# Binding an Acidic Surface Beside an Aromatic Ring

How does a small helical protein grip a surface that combines acidic side chains, exposed loop backbone and an aromatic ring? Polar groups need partners to replace the water they lose, while the ring needs a nonpolar cover. Our target, an Mga helix-turn-helix domain-containing protein from Lacticaseibacillus saniviri, poses this problem to an 88-residue minibinder.

Target sequence, possibly a single domain: MLFEETFLEKADLQKFQMFRILKASGTGIMTVNDLSNEMNISYQQGYNICRELLADLETMSDLPIKTIRKQLMQLRNFDISVDEYRLHLLEDAIQFQFLDYLVQGNIPSVDRFCQERFISRSTLLRKTVPLRDLLAKYHLKLSLTKAEIQGDEKQVRLFLFAFY

Starting binder: MSKERRRKKAYKKASRFLEKLNNGDFSSLSSRSFYRIVKVMKEFYGDDSEEVKEMASAAYKLKKNGKKEDLEELKKLVKKFIKFLESL

Predicted starting complex, target first:
């Protein structure tokens, strides 16, 4: 949960929450209705989230989607871990990708990052507000103009160590 | 991960993307969907390949203009990639 609320958008957080429920130490069959009730969402919302969750898992597994559904929802023995799925979602999150780009990129360019991801600079600015708020807790600033994290070098190292 | 497993996963991702295009509702396609498919293509065609450049350009045209012909061009390129994966 450490970075999920910061980096994941609502739809991805809901998929992660549903997956955690299904991987929890429990017995018995879980239906979409059961999941929707536990998540305090409508059946239609639960159905859509479940469909997208299973689609994600299908790209992560060699198993057919029907087998994944059975193992995850009926048998409760699907073997992809919560941590593996969390990483899958984070790797696809724009804020995580941007942070990684700034840390590991050779001569980073905000314009190139945005171009590759089919977003505007203003969209990136809006989507990175939670990341800026997190960095502020470490007394760090995110500079889009300079494409870097600014602040005390020790604080940068501590943040990156906790992050990576 | 074996090359065969990587190819099968790419095939699933490309097929899922093509299905979304065929449903005709590209307003529900996120910028992440375009990025993901280009990234998958880079893995197999190469980062600087003409195929990847063509795909990125087509994705930009569809996102900017939203025309039916841009959508059909993007579908062609994804189908070509799927056939390429099948030939491996």
């Amino acid at each position: 949960m450490l970075f999920e609320e910061t980096f994941l958008e609502k739809a991805d957080l809901q998929k992660f929450q549903m997956f955690r429920i299904l991987k929890a130490s429990g017995t018995g069959i879980m239906t979409v209705n059961d999941l929707s009730n536990e998540m305090n969402i409508s059946y239609q919302q639960g159905y859509n989230i479940c469909r997208e969750l299973l689609a994600d898992l299908e790209t992560m597994s060699d198993l057919p989607i029907k087998t994944i559904r059975k193992q995850l929802m009926q048998l409760r023995n699907f073997d992809i871990s919560v941590d593996e799925y969390r990483l899958h979602l984070l790797e696809d999150a724009i804020q995580f990708q941007f942070l990684d780009y700034l840390v590991q990129g050779n001569i980073p360019s905000v314009d190139r990052f945005c171009q590759e991801r089919f977003i505007s600079r203003s969209t990136l600015l809006r989507k990175t507000v939670p990341l800026r708020d997190l960095l502020a807790k470490y007394h760090l600033k995110l500079s889009l103009t300079k494409a870097e994290i600014q602040g005390d070098e020790k604080q940068v190292r501590l943040f990156l160590f906790a992050f990576y | 991960m074996s090359k065969e497993r990587r190819r099968k996963k790419a095939y699933k991702k490309a097929s899922r993307f093509l299905e979304k295009l065929n449903n005709g509702d590209f307003s529900s396609l996120s910028s992440r969907s375009f990025y993901r498919i280009v990234k998958v293509m880079k893995e197999f065609y190469g980062d600087d390949s003409e195929e990847v450049k063509e795909m990125a350009s087509a994705a930009y045209k569809l996102k900017k203009n939203g025309k039916k012909e841009d959508l059909e061009e993007l579908k062609k390129l994804v189908k070509k990639f799927i056939k390429f994966l099948e030939s491996l």

Every structure and binding outcome here is computed rather than measured. Each round mutates the incumbent, the best binder so far, and mutated positions always belong to the binder.

## Round 1

We change K to L at position 9, K to E at 12, Y to F at 35 and Y to L at 60. K9 grazes target T59 through S61, K12 contacts target E58 and S61, Y35 hydrogen-bonds to target R117, and Y60 rests on target F118.

Bearing these mutations, the binder is predicted to bind far less strongly, and the incumbent stays. No reliable pose emerges. Charge repulsion near target E58 and the missing Y35 hydroxyl are both plausible causes.

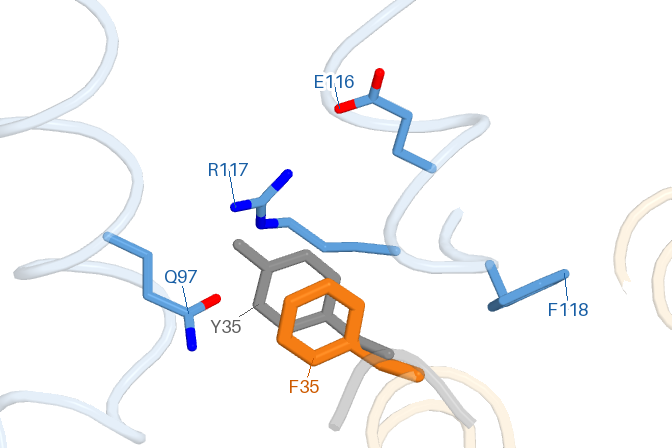
Y to F at position 35 near target Q97, E116, R117 and F118, with the old side chain gray, the new one orange and target residues blue. Throughout, dashed lines are the polar contacts of just the one model drawn; the text follows the consensus of the predictions, so the two can differ.

## Round 2

In helix 2, R to H at position 36 replaces an arginine that packs and forms a salt bridge with target D92.

The predicted outcome, against the incumbent, is a gain, and H36 is kept. Histidine hydrogen-bonds to target D92, and binder K9 gains a bond to the target T59 backbone. Since binder R32 already pairs with that aspartate, a compact polar neighbor may suit it better than another arginine.

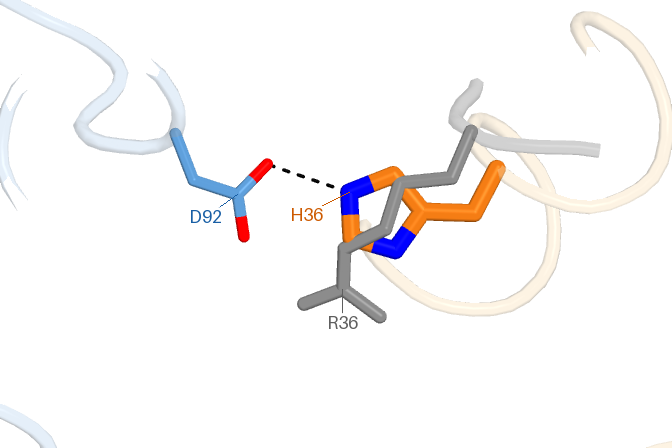
R to H at position 36, with target D92.

## Round 3

We change K to R at position 8, K to I at 12, R to Q at 16 and A to M at 59. K8 has no stable partner, K12 and R16 form salt bridges with target E58, and A59 touches target F118.

Computed for this set: tighter binding, so all four carry forward. R8 hydrogen-bonds to the backbone of target S61, D62 and L63. I12 lies against target E58, Q16 bonds to that glutamate and the target A55 backbone, and M59 meets target F118. The backbone bonds may outweigh the lost salt bridges, but no mutation earns the credit alone.

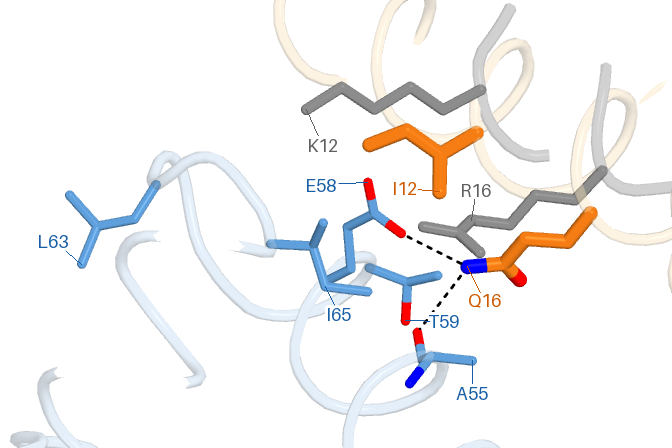
R to Q at position 16 and K to I at 12, near target A55, E58 and T59.

## Round 4

R to H at position 8 alters the helix 1 residue holding the backbone of target S61 through L63.

Adding this mutation should make binding weaker, so R8 stays. Histidine makes no lasting contact, probably because it lacks arginine's reach and spread of hydrogen-bond donors.

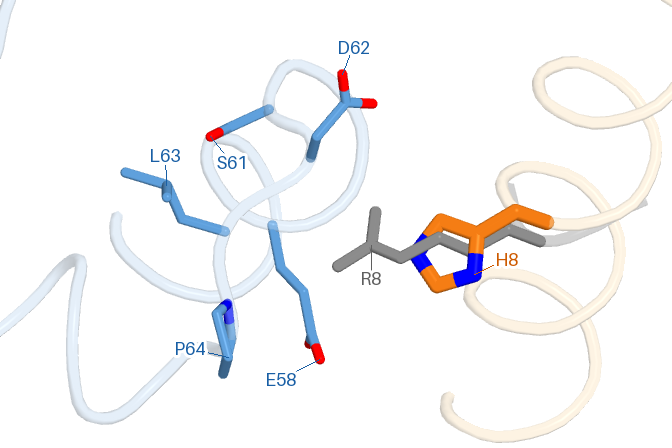
R to H at position 8, beside target S61, D62 and L63.

## Round 5

F to L at position 34 replaces a helix 2 ring that sits against target F118.

The predicted direction for binding is downward, and F34 stays. Leucine still touches target F118, while binder R8 loses its bond to target L63. A flat ring may fit here better than a smaller, branched chain.

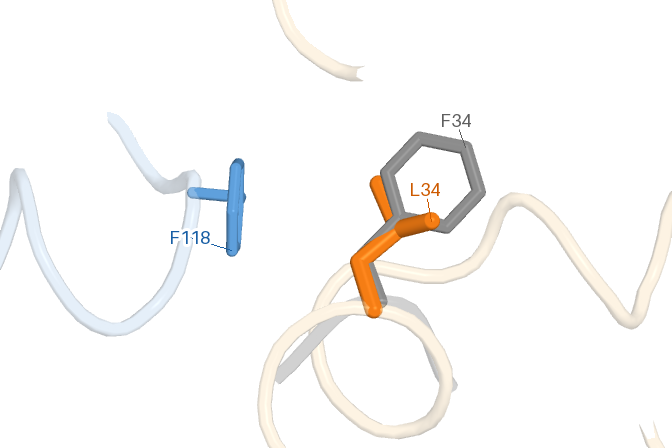
F to L at position 34, with target F118.

## Round 6

We change K to E at position 9, I to A at 12, F to Y at 34 and K to L at 42. K9 and K42 brush target T59 and E116 respectively, while I12 packs against target E58 and F34 against target F118.

The prediction, in summary, is a large setback, and the set is dropped. Without a dependable pose, we can only suspect lost packing and reduced attraction to the acidic surface.

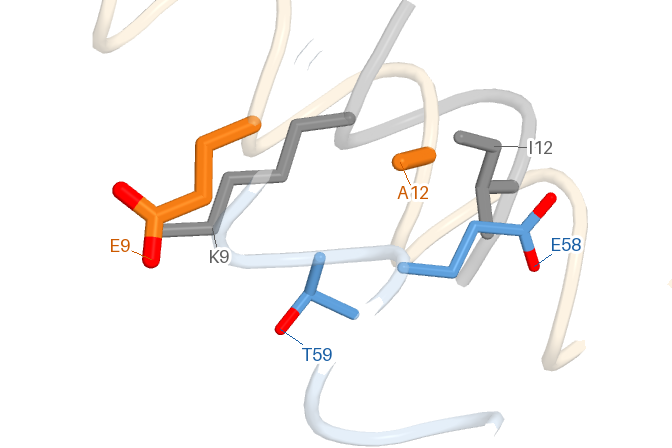
I to A at position 12 and K to E at 9, with target E58 and T59.

## Round 7

The mutations are R to E at position 8, Q to M at 16, K to R at 42 and Y to F at 60. R8 holds the target's D62 loop, Q16 bonds to target A55 and E58, K42 skims target E116, and Y60 contacts target F118 and bonds to the target Q115 backbone.

So mutated, the binder is expected to bind far less strongly, and the incumbent stands. E8 and R42 have no steady partners, M16 only grazes target A55, and F60 packs without a hydrogen bond. Lost polar bonds and a carboxylate near target D62 probably share the blame.

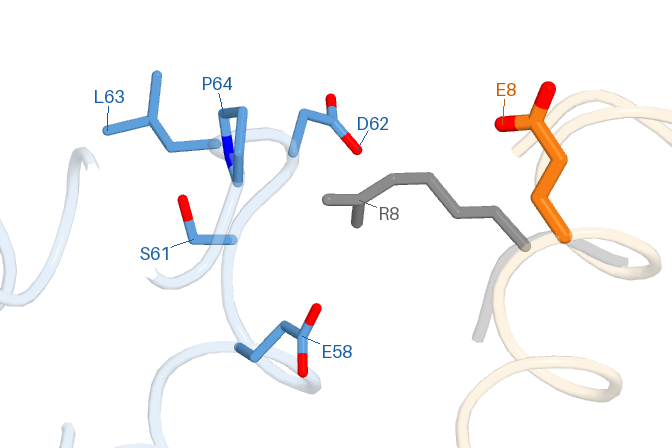
R to E at position 8, near target E58, S61, D62 and L63.

## Round 8

We change R to Q at position 8, K to D at 13, H to F at 36 and A to L at 56. On the target, the old residues respectively hold the D62 loop, lean on T59, bond to D92 and lightly touch F118.

Relative to the incumbent, the modelled outcome is a large loss, and nothing is kept. The pose is uncertain, though reduced positive charge and phenylalanine's inability to replace the H36 hydrogen bond could both matter.

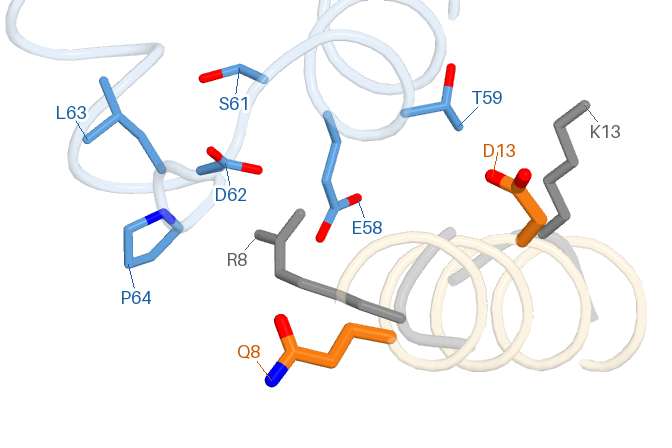
R to Q at position 8 and K to D at 13, overlaid on the earlier pose near target T59, S61 and D62.

## Round 9

Next come R to A at position 8, K to R at 9, Q to F at 16 and K to I at 63. R8 bonds to the target's D62 loop and Q16 to target A55 and E58, while K9 grazes target T59 and K63 target F118.

Computed for this combination: weaker binding, so the incumbent remains. R9 bonds to the target T59 backbone, F16 packs against target E52 and A55, and I63 against target F118. These contacts apparently cannot repay the hydrogen bonds lost at binder positions 8, 16 and 31.

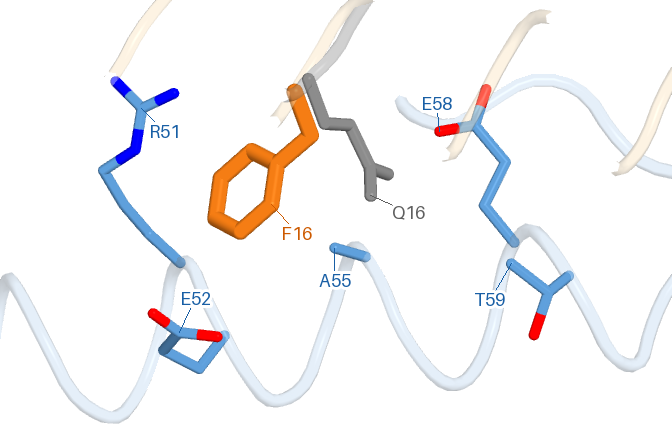
Q to F at position 16, near target E52, A55 and E58.

## Round 10

S to R at position 15 lengthens a helix 1 residue with no regular target contact.

Adding this arginine should make binding tighter, and it joins the incumbent. R15 forms a salt bridge with target E58. The likely advantage is that the glutamate gains a charged partner while binder I12 and Q16 keep their contacts.

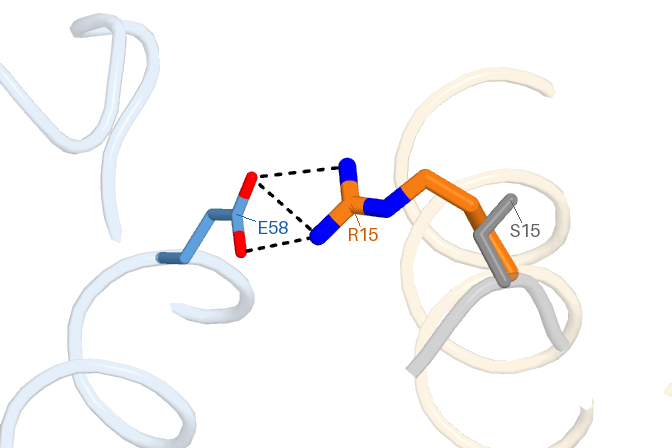
S to R at position 15, with target E58.

## Round 11

S to A at position 28 changes a loop residue that has no lasting hold on the target.

Predicted binding moves in no clear direction, so S28 stays. Alanine finds no partner either. Elsewhere, binder D25 pairs with target R51 but also approaches the like-charged target E52, effects that may cancel.

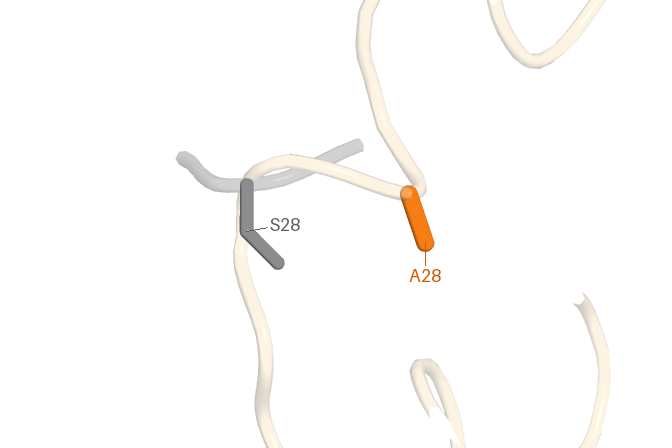
S to A at position 28, with the old binder overlaid on the new pose and no target residue near enough to draw.

## Round 12

Q to R at position 16 replaces the amide bonded to target E58 and the target A55 backbone.

In sum, the prediction is a setback, and Q16 stays. Arginine forms a salt bridge with target E52, but the amide's bonds disappear, as does the bridge from binder R15 to target E58. Neutral glutamine seems the better neighbor for R15.

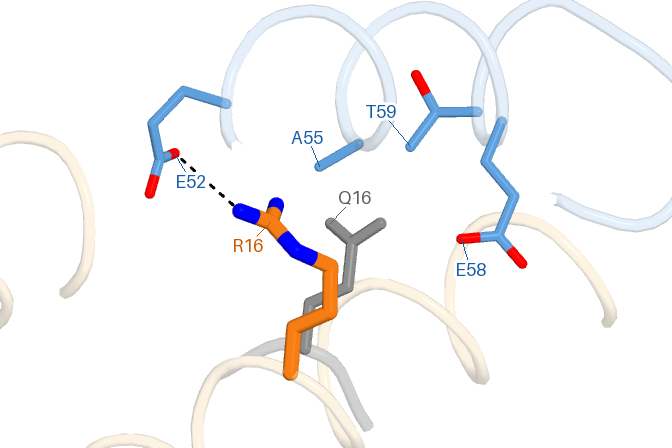
Q to R at position 16, with target E52, A55, E58 and T59.

## Round 13

V to L at position 38 enlarges a helix 2 residue nestled against target F118.

Bearing leucine, the binder is predicted to bind less strongly, so V38 remains. L38 still meets the same ring. Crowding is possible, but the contacts do not explain the loss.

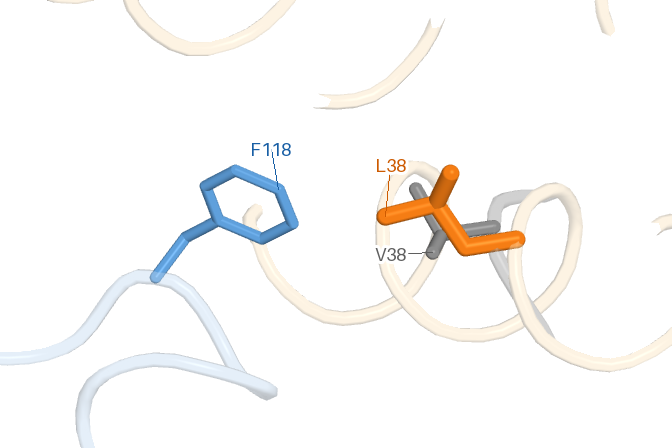
V to L at position 38, with target F118.

## Round 14

I to L at position 12 moves the branch point of a side chain lying on target E58.

The computed outcome against the incumbent is a loss, and I12 stays. Leucine also packs there, but binder R15 loses its salt bridge and Q16 its packing against target A55. Isoleucine's shape may help position these neighbors.

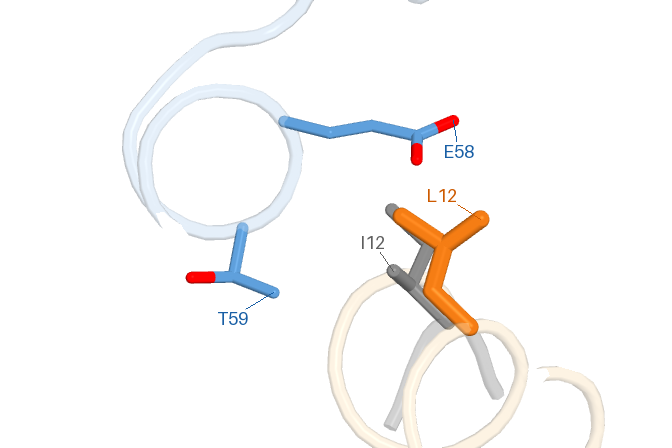
I to L at position 12, with target E58 and T59.

## Round 15

We change K to R at position 9, R to S at 15, Q to E at 16 and F to H at 34. K9 skims target T59, R15 pairs with target E58, Q16 bonds to target A55 and E58, and F34 covers target F118.

Computed for these mutations: much weaker binding, and none is kept. No trustworthy pose results. Removing the positive partner of target E58 while adding a nearby acid may hurt, as may the more polar ring at 34.

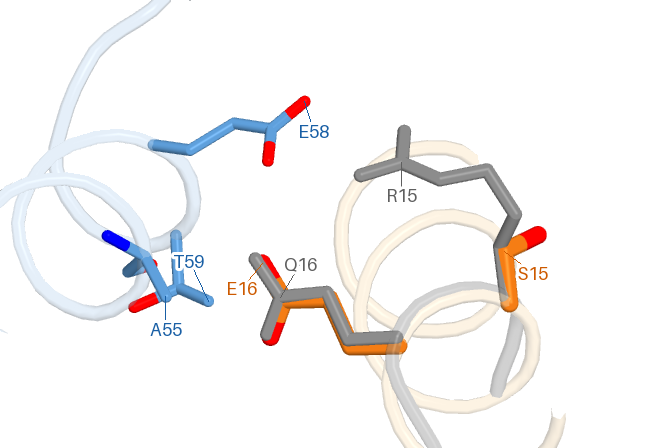
Q to E at position 16 and R to S at 15, overlaid on the earlier pose with target A55, E58 and T59.

## Round 16

N to E at position 22 puts a charge on a helix 1 site with no steady target partner.

Adding it should leave binding about the same, and the incumbent is retained. E22 also stays clear of the target, which probably explains why an acid is tolerated here.

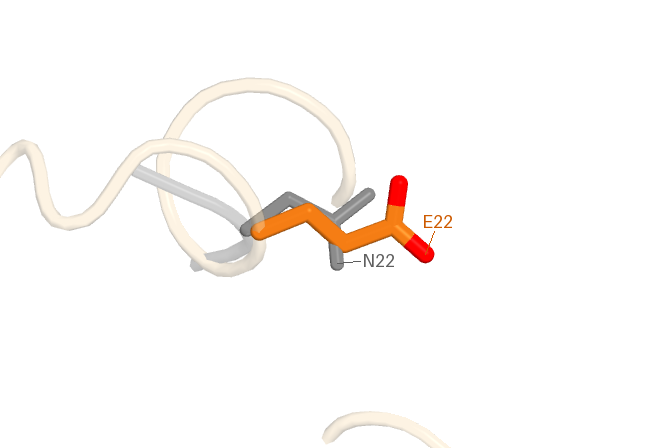
N to E at position 22, with no target residue near enough to draw.

## Round 17

We change R to Y at position 5, R to K at 8, K to E at 9 and R to K at 15. R5 pairs with target D62, R8 holds the surrounding backbone, K9 brushes target T59, and R15 pairs with target E58.

The predicted direction is steeply downward, so the set is discarded. Y5 and E9 make only glancing contact, and binder K15 has no stable partner. K8 forms a salt bridge with target D62 but lacks the backbone bonds, suggesting that charge alone does not replace arginine.

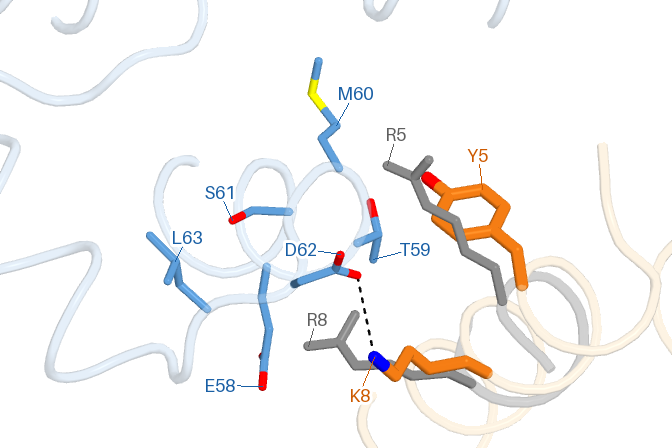
R to K at position 8 and R to Y at 5, with target E58 through L63.

## Round 18

K to A at position 83 trims a helix 4 residue that makes no sustained target contact.

The computed summary is a neutral change, and K83 stays. Alanine is equally unengaged, consistent with a position outside the interface.

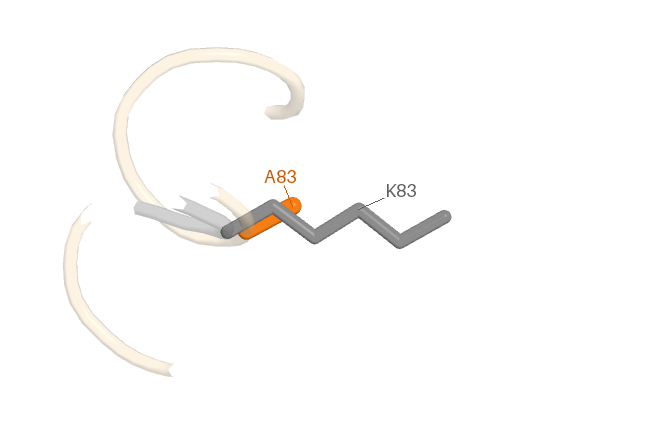
K to A at position 83, with no target residue near enough to draw.

## What this target wants

The best design is the incumbent from round 10, carrying R8, I12, R15, Q16, H36 and M59. It has a confidently modelled interface and is predicted to bind far better than the start.

Final binder: MSKERRRRKAYIKARQFLEKLNNGDFSSLSSRSFYHIVKVMKEFYGDDSEEVKEMASAMYKLKKNGKKEDLEELKKLVKKFIKFLESL

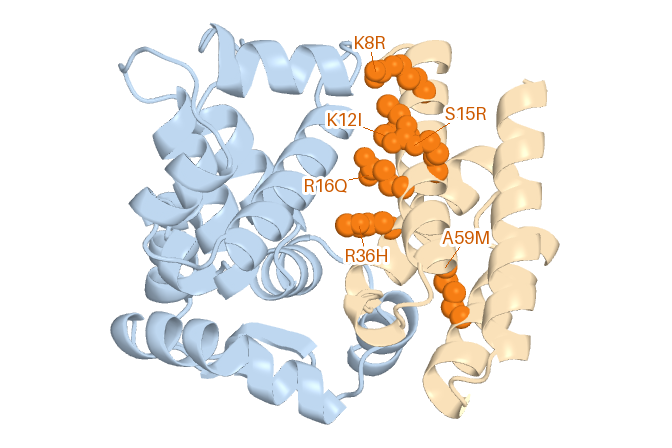
The final complex, with the target pale blue, the binder pale orange and side chains that differ from the start as orange spheres.

Along binder helix 1, the predictions favor arginine at 8 for the target's loop backbone, and a cluster around target E58: isoleucine at 12 for packing, arginine at 15 for charge and glutamine at 16 for hydrogen bonds. Binder R5 and K20 flank these with salt bridges to target D62 and E52.

On helix 2, they favor histidine at 36, joining binder R32 at target D92, and phenylalanine at 34 with valine at 38 against target F118. Binder S31, M59 and Y60 complete that ring's cover, while Y35 and K42 engage target R117 and E116, though none of these five is tested alone.

The predictions disfavor leucine at 12, 34 or 38, however conservative it looks. They also disfavor combinations that put acids on the contact face of helix 1 or trade backbone hydrogen bonds for nonpolar bulk.